A nanobody against a plasmid stabilization protein

The target is a plasmid stabilization protein from the Patescibacteria group, possibly a single domain of it: MYRPTYTRRFEKEIKKFPKKEQVGILEKIESILENPRKFSIKLETTQPTVYRLRAGEYRIFFGLDDREKIMKIAKVERRTTQTYR

The starting binder is a nanobody, numbered sequentially along its chain: QVQLQESGGGLVQPGGSLRLSCAASGLTSSNGSMSWYRQAPGKERELVATTVSIGNYVQYADSVKGRFTISRDNAKNTVSLQMNSLKPEDTAVYYCNLVRHVDDVRENYWGQGTQVTVSS

Folding the sequences together gives this model.
Amino acid sequence: MYRPTYTRRFEKEIKKFPKKEQVGILEKIESILENPRKFSIKLETTQPTVYRLRAGEYRIFFGLDDREKIMKIAKVERRTTQTYR
Amino acid sequence: QVQLQESGGGLVQPGGSLRLSCAASGLTSSNGSMSWYRQAPGKERELVATTVSIGNYVQYADSVKGRFTISRDNAKNTVSLQMNSLKPEDTAVYYCNLVRHVDDVRENYWGQGTQVTVSS
Repeated sequence: MYRPTYTRRFEKEIKKFPKKEQVGILEKIESILENPRKFSIKLETTQPTVYRLRAGEYRIFFGLDDREKIMKIAKVERRTTQTYR
Repeated sequence: QVQLQESGGGLVQPGGSLRLSCAASGLTSSNGSMSWYRQAPGKERELVATTVSIGNYVQYADSVKGRFTISRDNAKNTVSLQMNSLKPEDTAVYYCNLVRHVDDVRENYWGQGTQVTVSS
């Protein structure tokens, strides 16, 4: 099981959202700590590797340290994807 | 400079209780993830309990669930571990750990440890 840690950026970003949605984002993160890779998408062009988790209308970006068993939650954003227009 | 100071270790009989405390000094504004680890002689260090910097999530090792309670006082930058129903298997050096992230840099701090001995 991974230990979650939150960056200052994530802490600032999550506070911009309604409190009910903040709870939902945190609960989603907590629900995947046993196997974060299974429930996320690896972003193949990044070093260090970044993973993306979907929580409703939100996208959460995180890194993993397998040696220390840490899940670093780096940022969160709300939106629809514009990746392929 | 961030420093961690553990206290509250000692010798206790099986079934007894201890409360460990860890005070973090040198923090300006950031609360990181604070945890307790332990290491028994001849064993690898293991996570005992952890808190998070936001929300109410706590995590416990299976071997201590229902017996240990982690709590955090953000005003004092202190994390505590209430250890009840102690067993000889809980004998170890207990370490406080703080992890925080400043941009891309992970800061990882350890205390010096406090000995807990459970002996019949």

The site spans the target's N-terminal strand, the neighboring helices, and a strand patch with D65, I70 and K72. The binder's S33, S35, Y37, T50 and N97 hydrogen-bond to the target's R3. CDR2 reaches the helices, while CDR3 covers the target's T5, T7 and the strand patch. All structures here are computed, and every verdict on binding is a prediction drawn from a modeled interface. Each candidate is built on the incumbent, the best design so far, and compared with it.

Candidate 1. We swap I to Y at position 54, in CDR2, and the calculation strongly disfavors it. The isoleucine rests against the target's Y6, F10, E11 and L26. With tyrosine, the binder cannot be placed reliably, so there are no new contacts to explain the result.

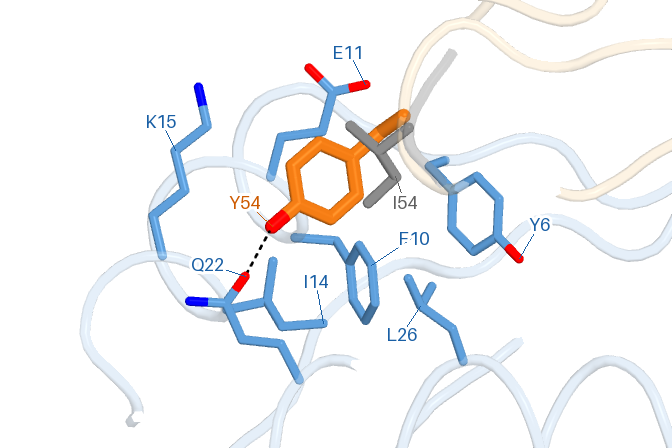
I to Y at position 54 near the target's Y6, F10, E11 and L26, with the old side chain gray, the new one orange and target residues blue. Here and below, any dashes link polar atoms that lie close in one sampled model; a bond that most other predictions lack is treated as absent in the text.

Candidate 2. Three swaps come together: S to E at position 30, D to N at position 103, and R to M at position 106. The set is expected to help and becomes the incumbent. Positions 30 and 103 have no lasting contact before or after. Methionine gives up arginine's salt bridge to the target's D65 but stays against I70, while the binder's D104 gains a salt bridge and a backbone hydrogen bond to the target's K72. That trade may be the benefit, though no single swap can take credit.

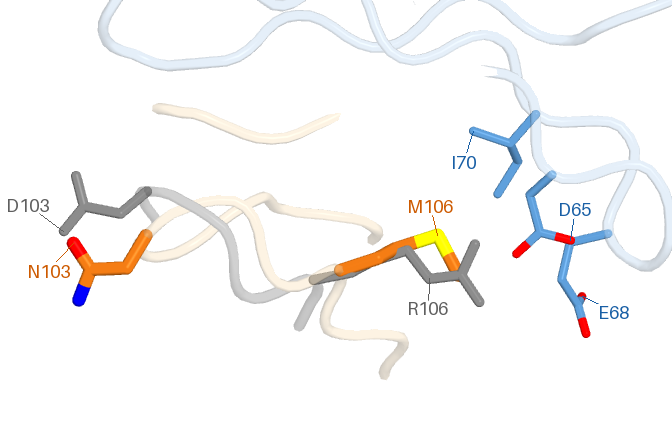
R to M at position 106 and D to N at position 103, with the target's D65, E68 and I70.

Candidate 3. Changing H to W at position 101, in CDR3, is predicted to stabilize the complex, and we carry it forward. Tryptophan keeps histidine's hydrogen bond to the target's T5 and its contact with T7 and K72. The binder's D104 also settles against K72. The larger ring probably covers more surface while still offering an NH donor.

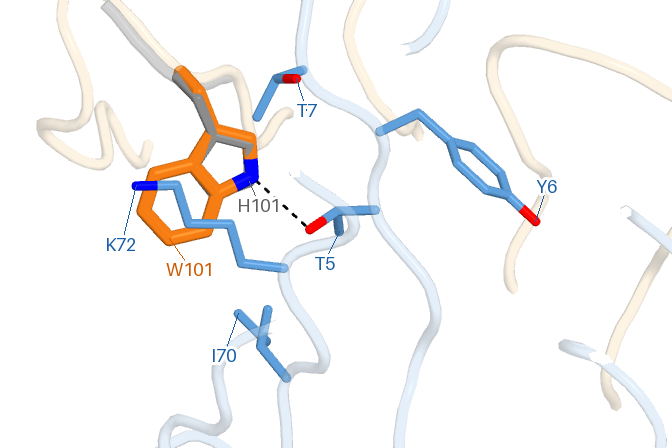
H to W at position 101, with the target's T5, T7 and K72.

Candidate 4. Next come S to R at position 53, W to H at position 101, and N to D at position 103. Together they are expected to hurt badly. Arginine loses serine's hydrogen bond to the target's E11 and finds no partner, despite their opposite charges. Histidine still bonds to T5, D103 only grazes the target, and the binder's D104 sits less snugly against K72. We already know histidine is the less favored choice; the lost E11 bond may add to the cost.

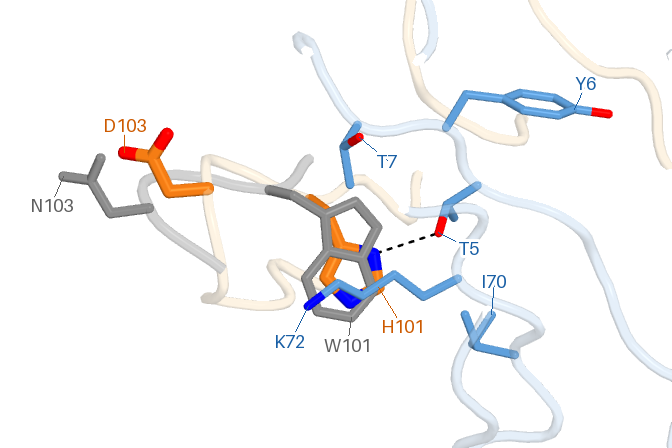
W to H at position 101 and N to D at position 103, with the target's T5, T7 and K72.

Candidate 5. In CDR1, S to V at position 33 is predicted to be harmful. Serine hydrogen-bonds to the target's R3 through both side chain and backbone. Valine, lacking a hydroxyl, leans on T5 instead, and the binder's T50 also loses its bond to R3. New nonpolar contacts nearby apparently cannot replace that polar network.

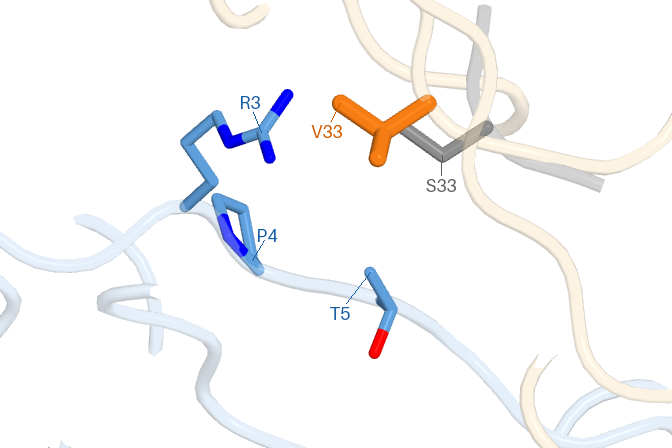
S to V at position 33, with the target's R3, P4 and T5.

Candidate 6. We try G to L at position 55, which is predicted to destabilize the complex severely. Glycine only brushes the target's L26, whereas leucine presses against I14 and L26. But the binder's S53 loses E11, and its T50 loses R3. Although neighbors gain contacts, the added bulk seems to shift CDR2 off its hydrogen bonds.

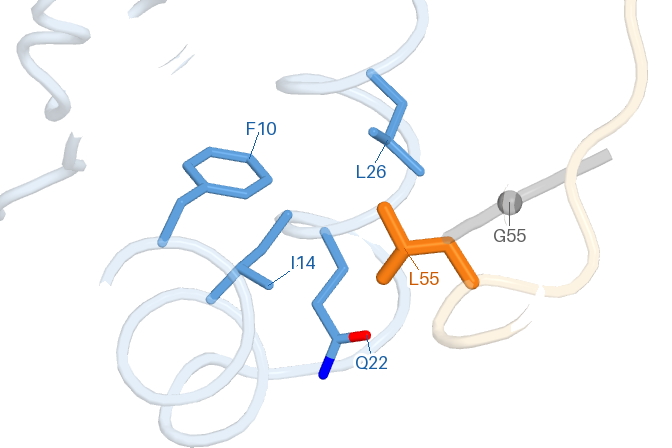
G to L at position 55, with the target's F10, I14, Q22 and L26.

Candidate 7. Swapping E to G at position 30 of the binder is predicted to be harmless, with no real gain, so the incumbent stays. Neither residue holds a contact with the target. This suggests that the glutamate was a passenger in candidate 2.

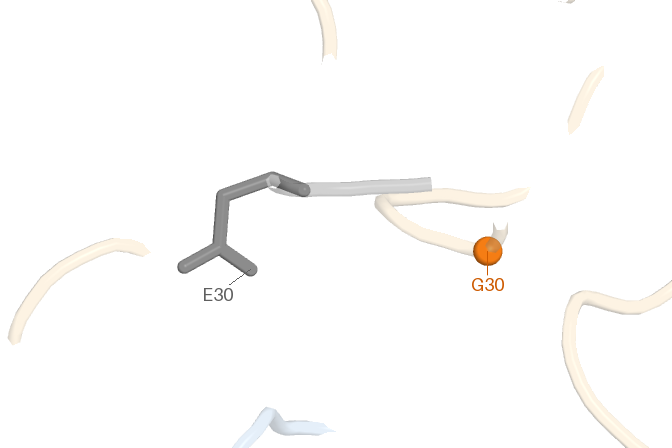
E to G at position 30, with the old binder overlaid on the new pose and no target residue near enough to draw.

Candidate 8. This one combines S to V at position 29, S to W at position 53, and Y to W at position 57. The calculation disfavors it heavily. W57 keeps tyrosine's contacts with the target's P4, E30 and L33, but V29 loses a faint touch on R8, and W53 loses the E11 bond. The binder's E30 ends up near the like-charged E11, and its S33 and T50 stop bonding to R3. The blame cannot be divided among the swaps.

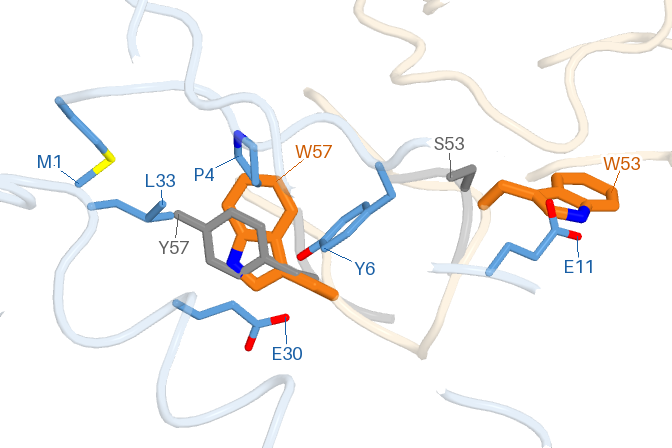
Y to W at position 57 and S to W at position 53, with the target's P4, E11, E30 and L33.

Candidate 9. Here we make S to M at position 33, N to P at position 97, and N to Y at position 108. The combination is expected to hurt greatly, and no dependable binding geometry emerges. N108 only skims the target's E68, but S33 and N97 both bond to R3. Removing those polar side chains together is a plausible cause.

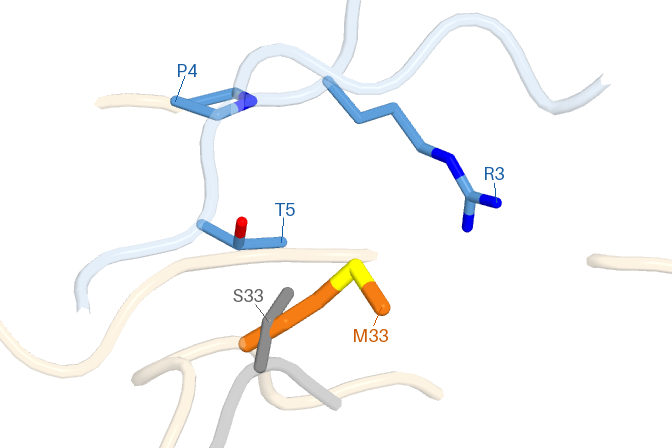
S to M at position 33, with the target's R3, P4 and T5.

Candidate 10. V to F at position 99, in CDR3, is predicted to be very harmful. Phenylalanine touches the same target residues as valine: R3, T5 and I70. However, the binder's D104 loses its backbone bond and close fit to K72. The ring may be too large here, displacing the rest of the loop.

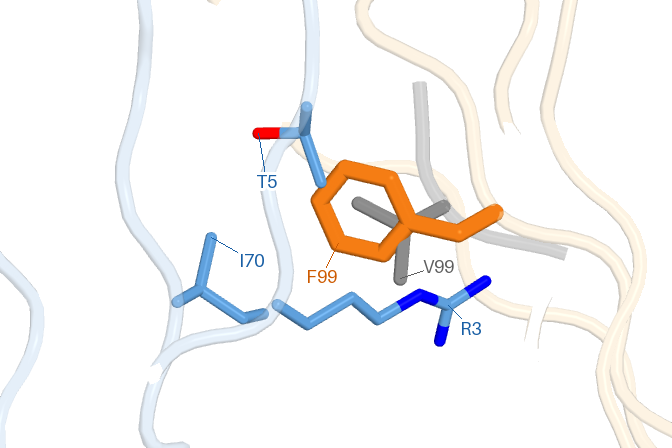
V to F at position 99, with the target's R3, T5 and I70.

Candidate 11. We return to I to Y at position 54. This time the calculation favors it, and it joins the incumbent. In this background isoleucine contacts the target's E11 and L26. Tyrosine adds Y6, I14 and K15 and hydrogen-bonds to Q22, as suits a broad ring with a polar tip. Why candidate 1 differed is unclear from the contacts, but the binder has since changed at positions 30, 101, 103 and 106, so context appears to matter.

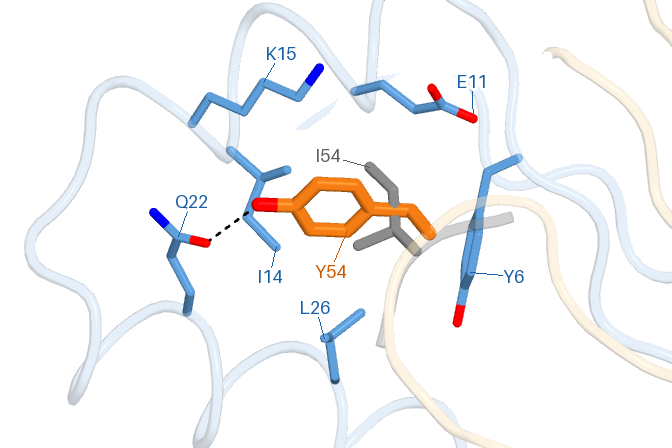
I to Y at position 54, with the target's Y6, E11, I14, K15, Q22 and L26.

Candidate 12. With Y to N at position 57, in CDR2, the swap is expected to hurt. Tyrosine spans the target's P4, E30 and L33, while asparagine reaches only E30. The smaller, polar side chain presumably leaves the proline and leucine uncovered.

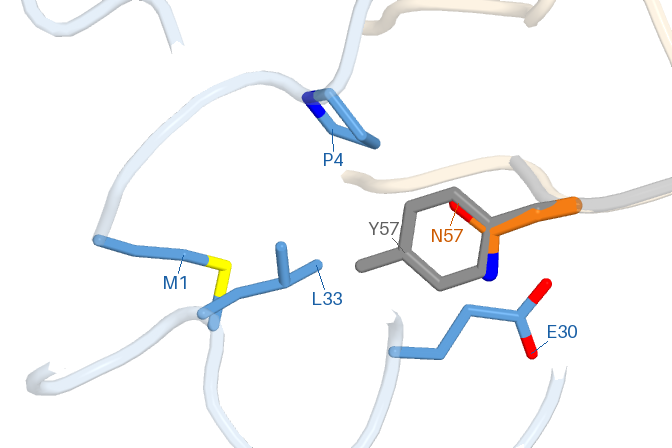
Y to N at position 57, with the target's P4, E30 and L33.

Candidate 13. Take S to G at position 29, N to H at position 97, and N to Y at position 108. These are predicted to destabilize the complex substantially. Glycine drops a marginal contact with the target's R8, histidine keeps the bond to R3, and tyrosine gains a bond to D65 while lying against E68 and I70. The binder's V99 loses touch with R3, but the contacts hardly explain so large a decline.

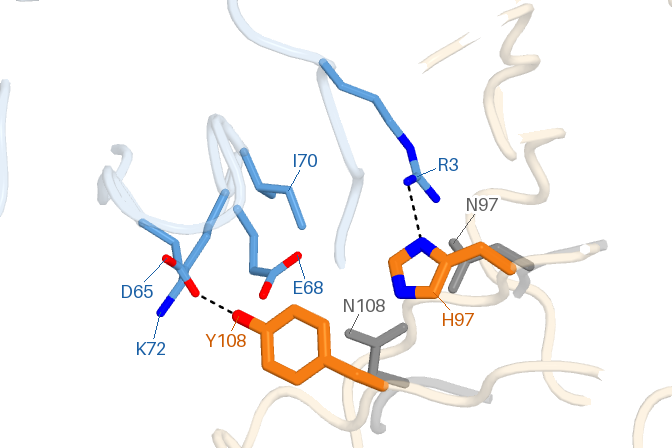
N to Y at position 108 and N to H at position 97, with the target's R3, D65, E68 and I70.

Candidate 14. The calculation meets Y to E at position 57 with strong disfavor. The ring's contacts vanish, and a negative charge lands beside the target's E30. The binder's Q59 also lets go of the target's M1 and Y2. Repulsion on top of lost coverage would explain why glutamate fares worse than asparagine.

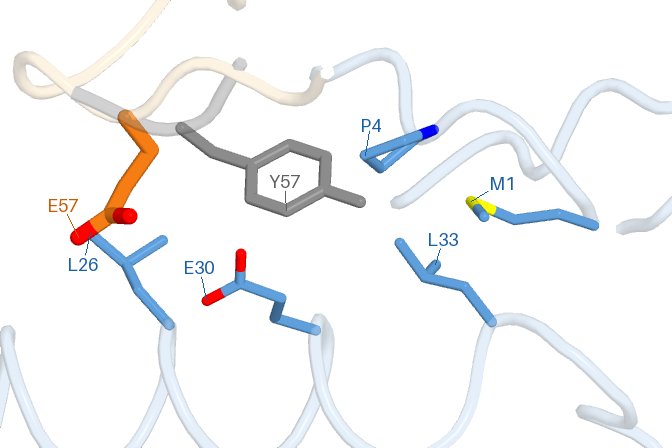
Y to E at position 57, with the target's M1, P4, E30 and L33.

Candidate 15. We combine Y to I at position 54, V to I at position 58, and W to H at position 101, a set predicted to be harmful. I54 retains the target's Y6 and E11 but loses I14, K15, Q22 and L26. Histidine keeps the T5 bond, and position 58 stays out of contact. The result agrees with the separate gains in candidates 3 and 11.

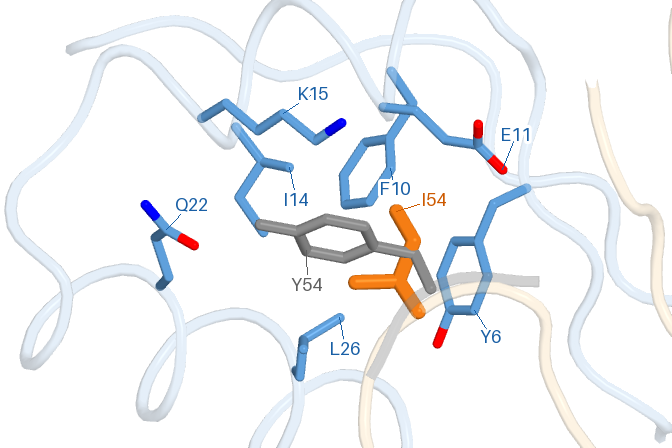
Y to I at position 54, with the target's Y6, E11, I14, K15, Q22 and L26.

Candidate 16. E to L at position 30 of the binder is expected to make little difference, and we keep the glutamate. It only grazes the target's R8, and leucine makes no lasting contact. The binder's V99 slips off T5 without evident cost. Position 30 again looks tolerant.

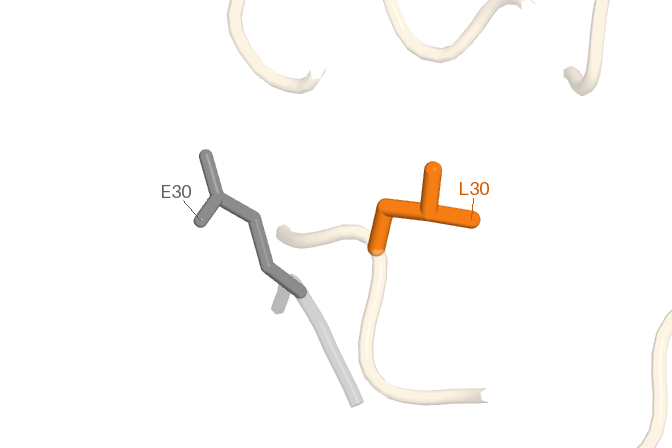
E to L at position 30, with no target residue near enough to draw.

Candidate 17. In CDR1, S to E at position 35 is predicted to destabilize the complex. Glutamate turns serine's hydrogen bond with the target's R3 into a salt bridge, but the binder's S33 and T50 lose their bonds to that arginine. The longer side chain seems to gain its charge pair at its neighbors' expense.

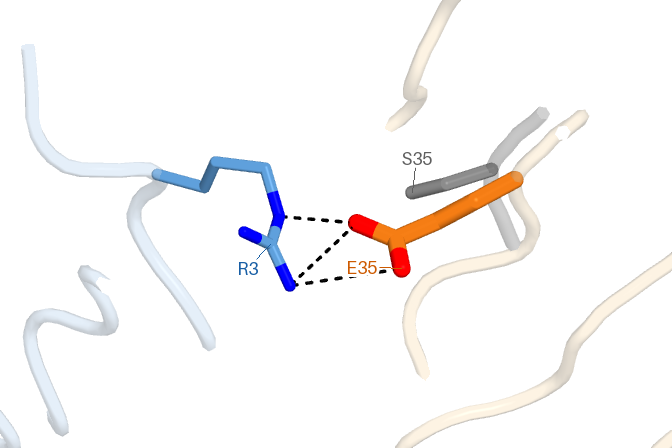
S to E at position 35, with the target's R3.

Candidate 18. We apply S to Y at position 33, Y to R at position 57, and L to W at position 98. They are expected to hurt severely, and the modeled binder finds no trustworthy placement. L98 scarcely meets the target's R3, but the other swaps remove a hydroxyl bonded to R3 and the ring over P4 and L33. Either loss could contribute, as could the added bulk.

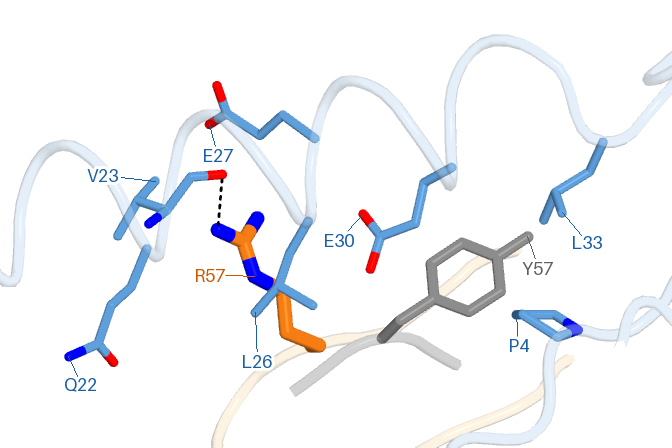
Y to R at position 57, with the target's P4, L26, E27, E30 and L33.

Candidate 19. W to A at position 101 is disfavored by the calculation. Alanine still touches the target's K72 but loses T7 and the T5 bond. The binder's N31 and S33 form new bonds along the target's strand, while its S33 and T50 release R3. The large ring may therefore help hold the whole interface in register.

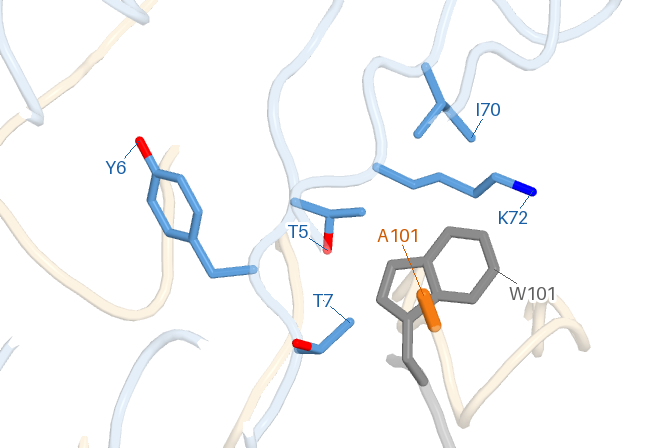
W to A at position 101, with the target's T5, T7 and K72.

The best design is candidate 11, which carries E30, Y54, W101, N103 and M106. It has a confidently modeled interface and is predicted to bind far better than the start: QVQLQESGGGLVQPGGSLRLSCAASGLTSENGSMSWYRQAPGKERELVATTVSYGNYVQYADSVKGRFTISRDNAKNTVSLQMNSLKPEDTAVYYCNLVRWVNDVMENYWGQGTQVTVSS

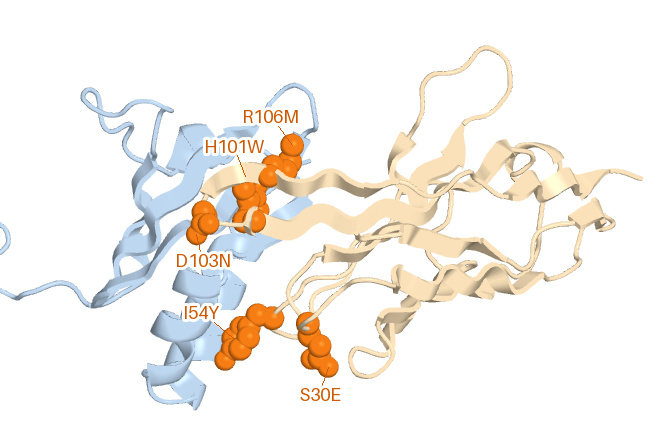
The final complex, with the target pale blue, the binder pale orange, and side chains that differ from the start as orange spheres.

So what does this target want? Around its R3, the predictions favor a polar cradle formed by the binder's S33, S35, Y37, T50 and N97. Small hydroxyl side chains suit positions 33 and 35, where valine and glutamate, respectively, disrupt the network.

Against the helices, they favor tyrosine at binder position 54, provided the other retained swaps are present, and tyrosine at 57 to cover the target's P4 and L33. Glycine at 55 is preferred to leucine, and serine at 53 keeps the bond to the target's E11. In CDR3, they favor compact valine at 99, tryptophan at 101, and D104 paired with the target's K72. Binder position 30 tolerates varied chemistry.

The predictions argue against bulk at binder positions 55 and 99, negative charge beside the target's E30, and new contacts bought by breaking the hydrogen bonds around the target's R3.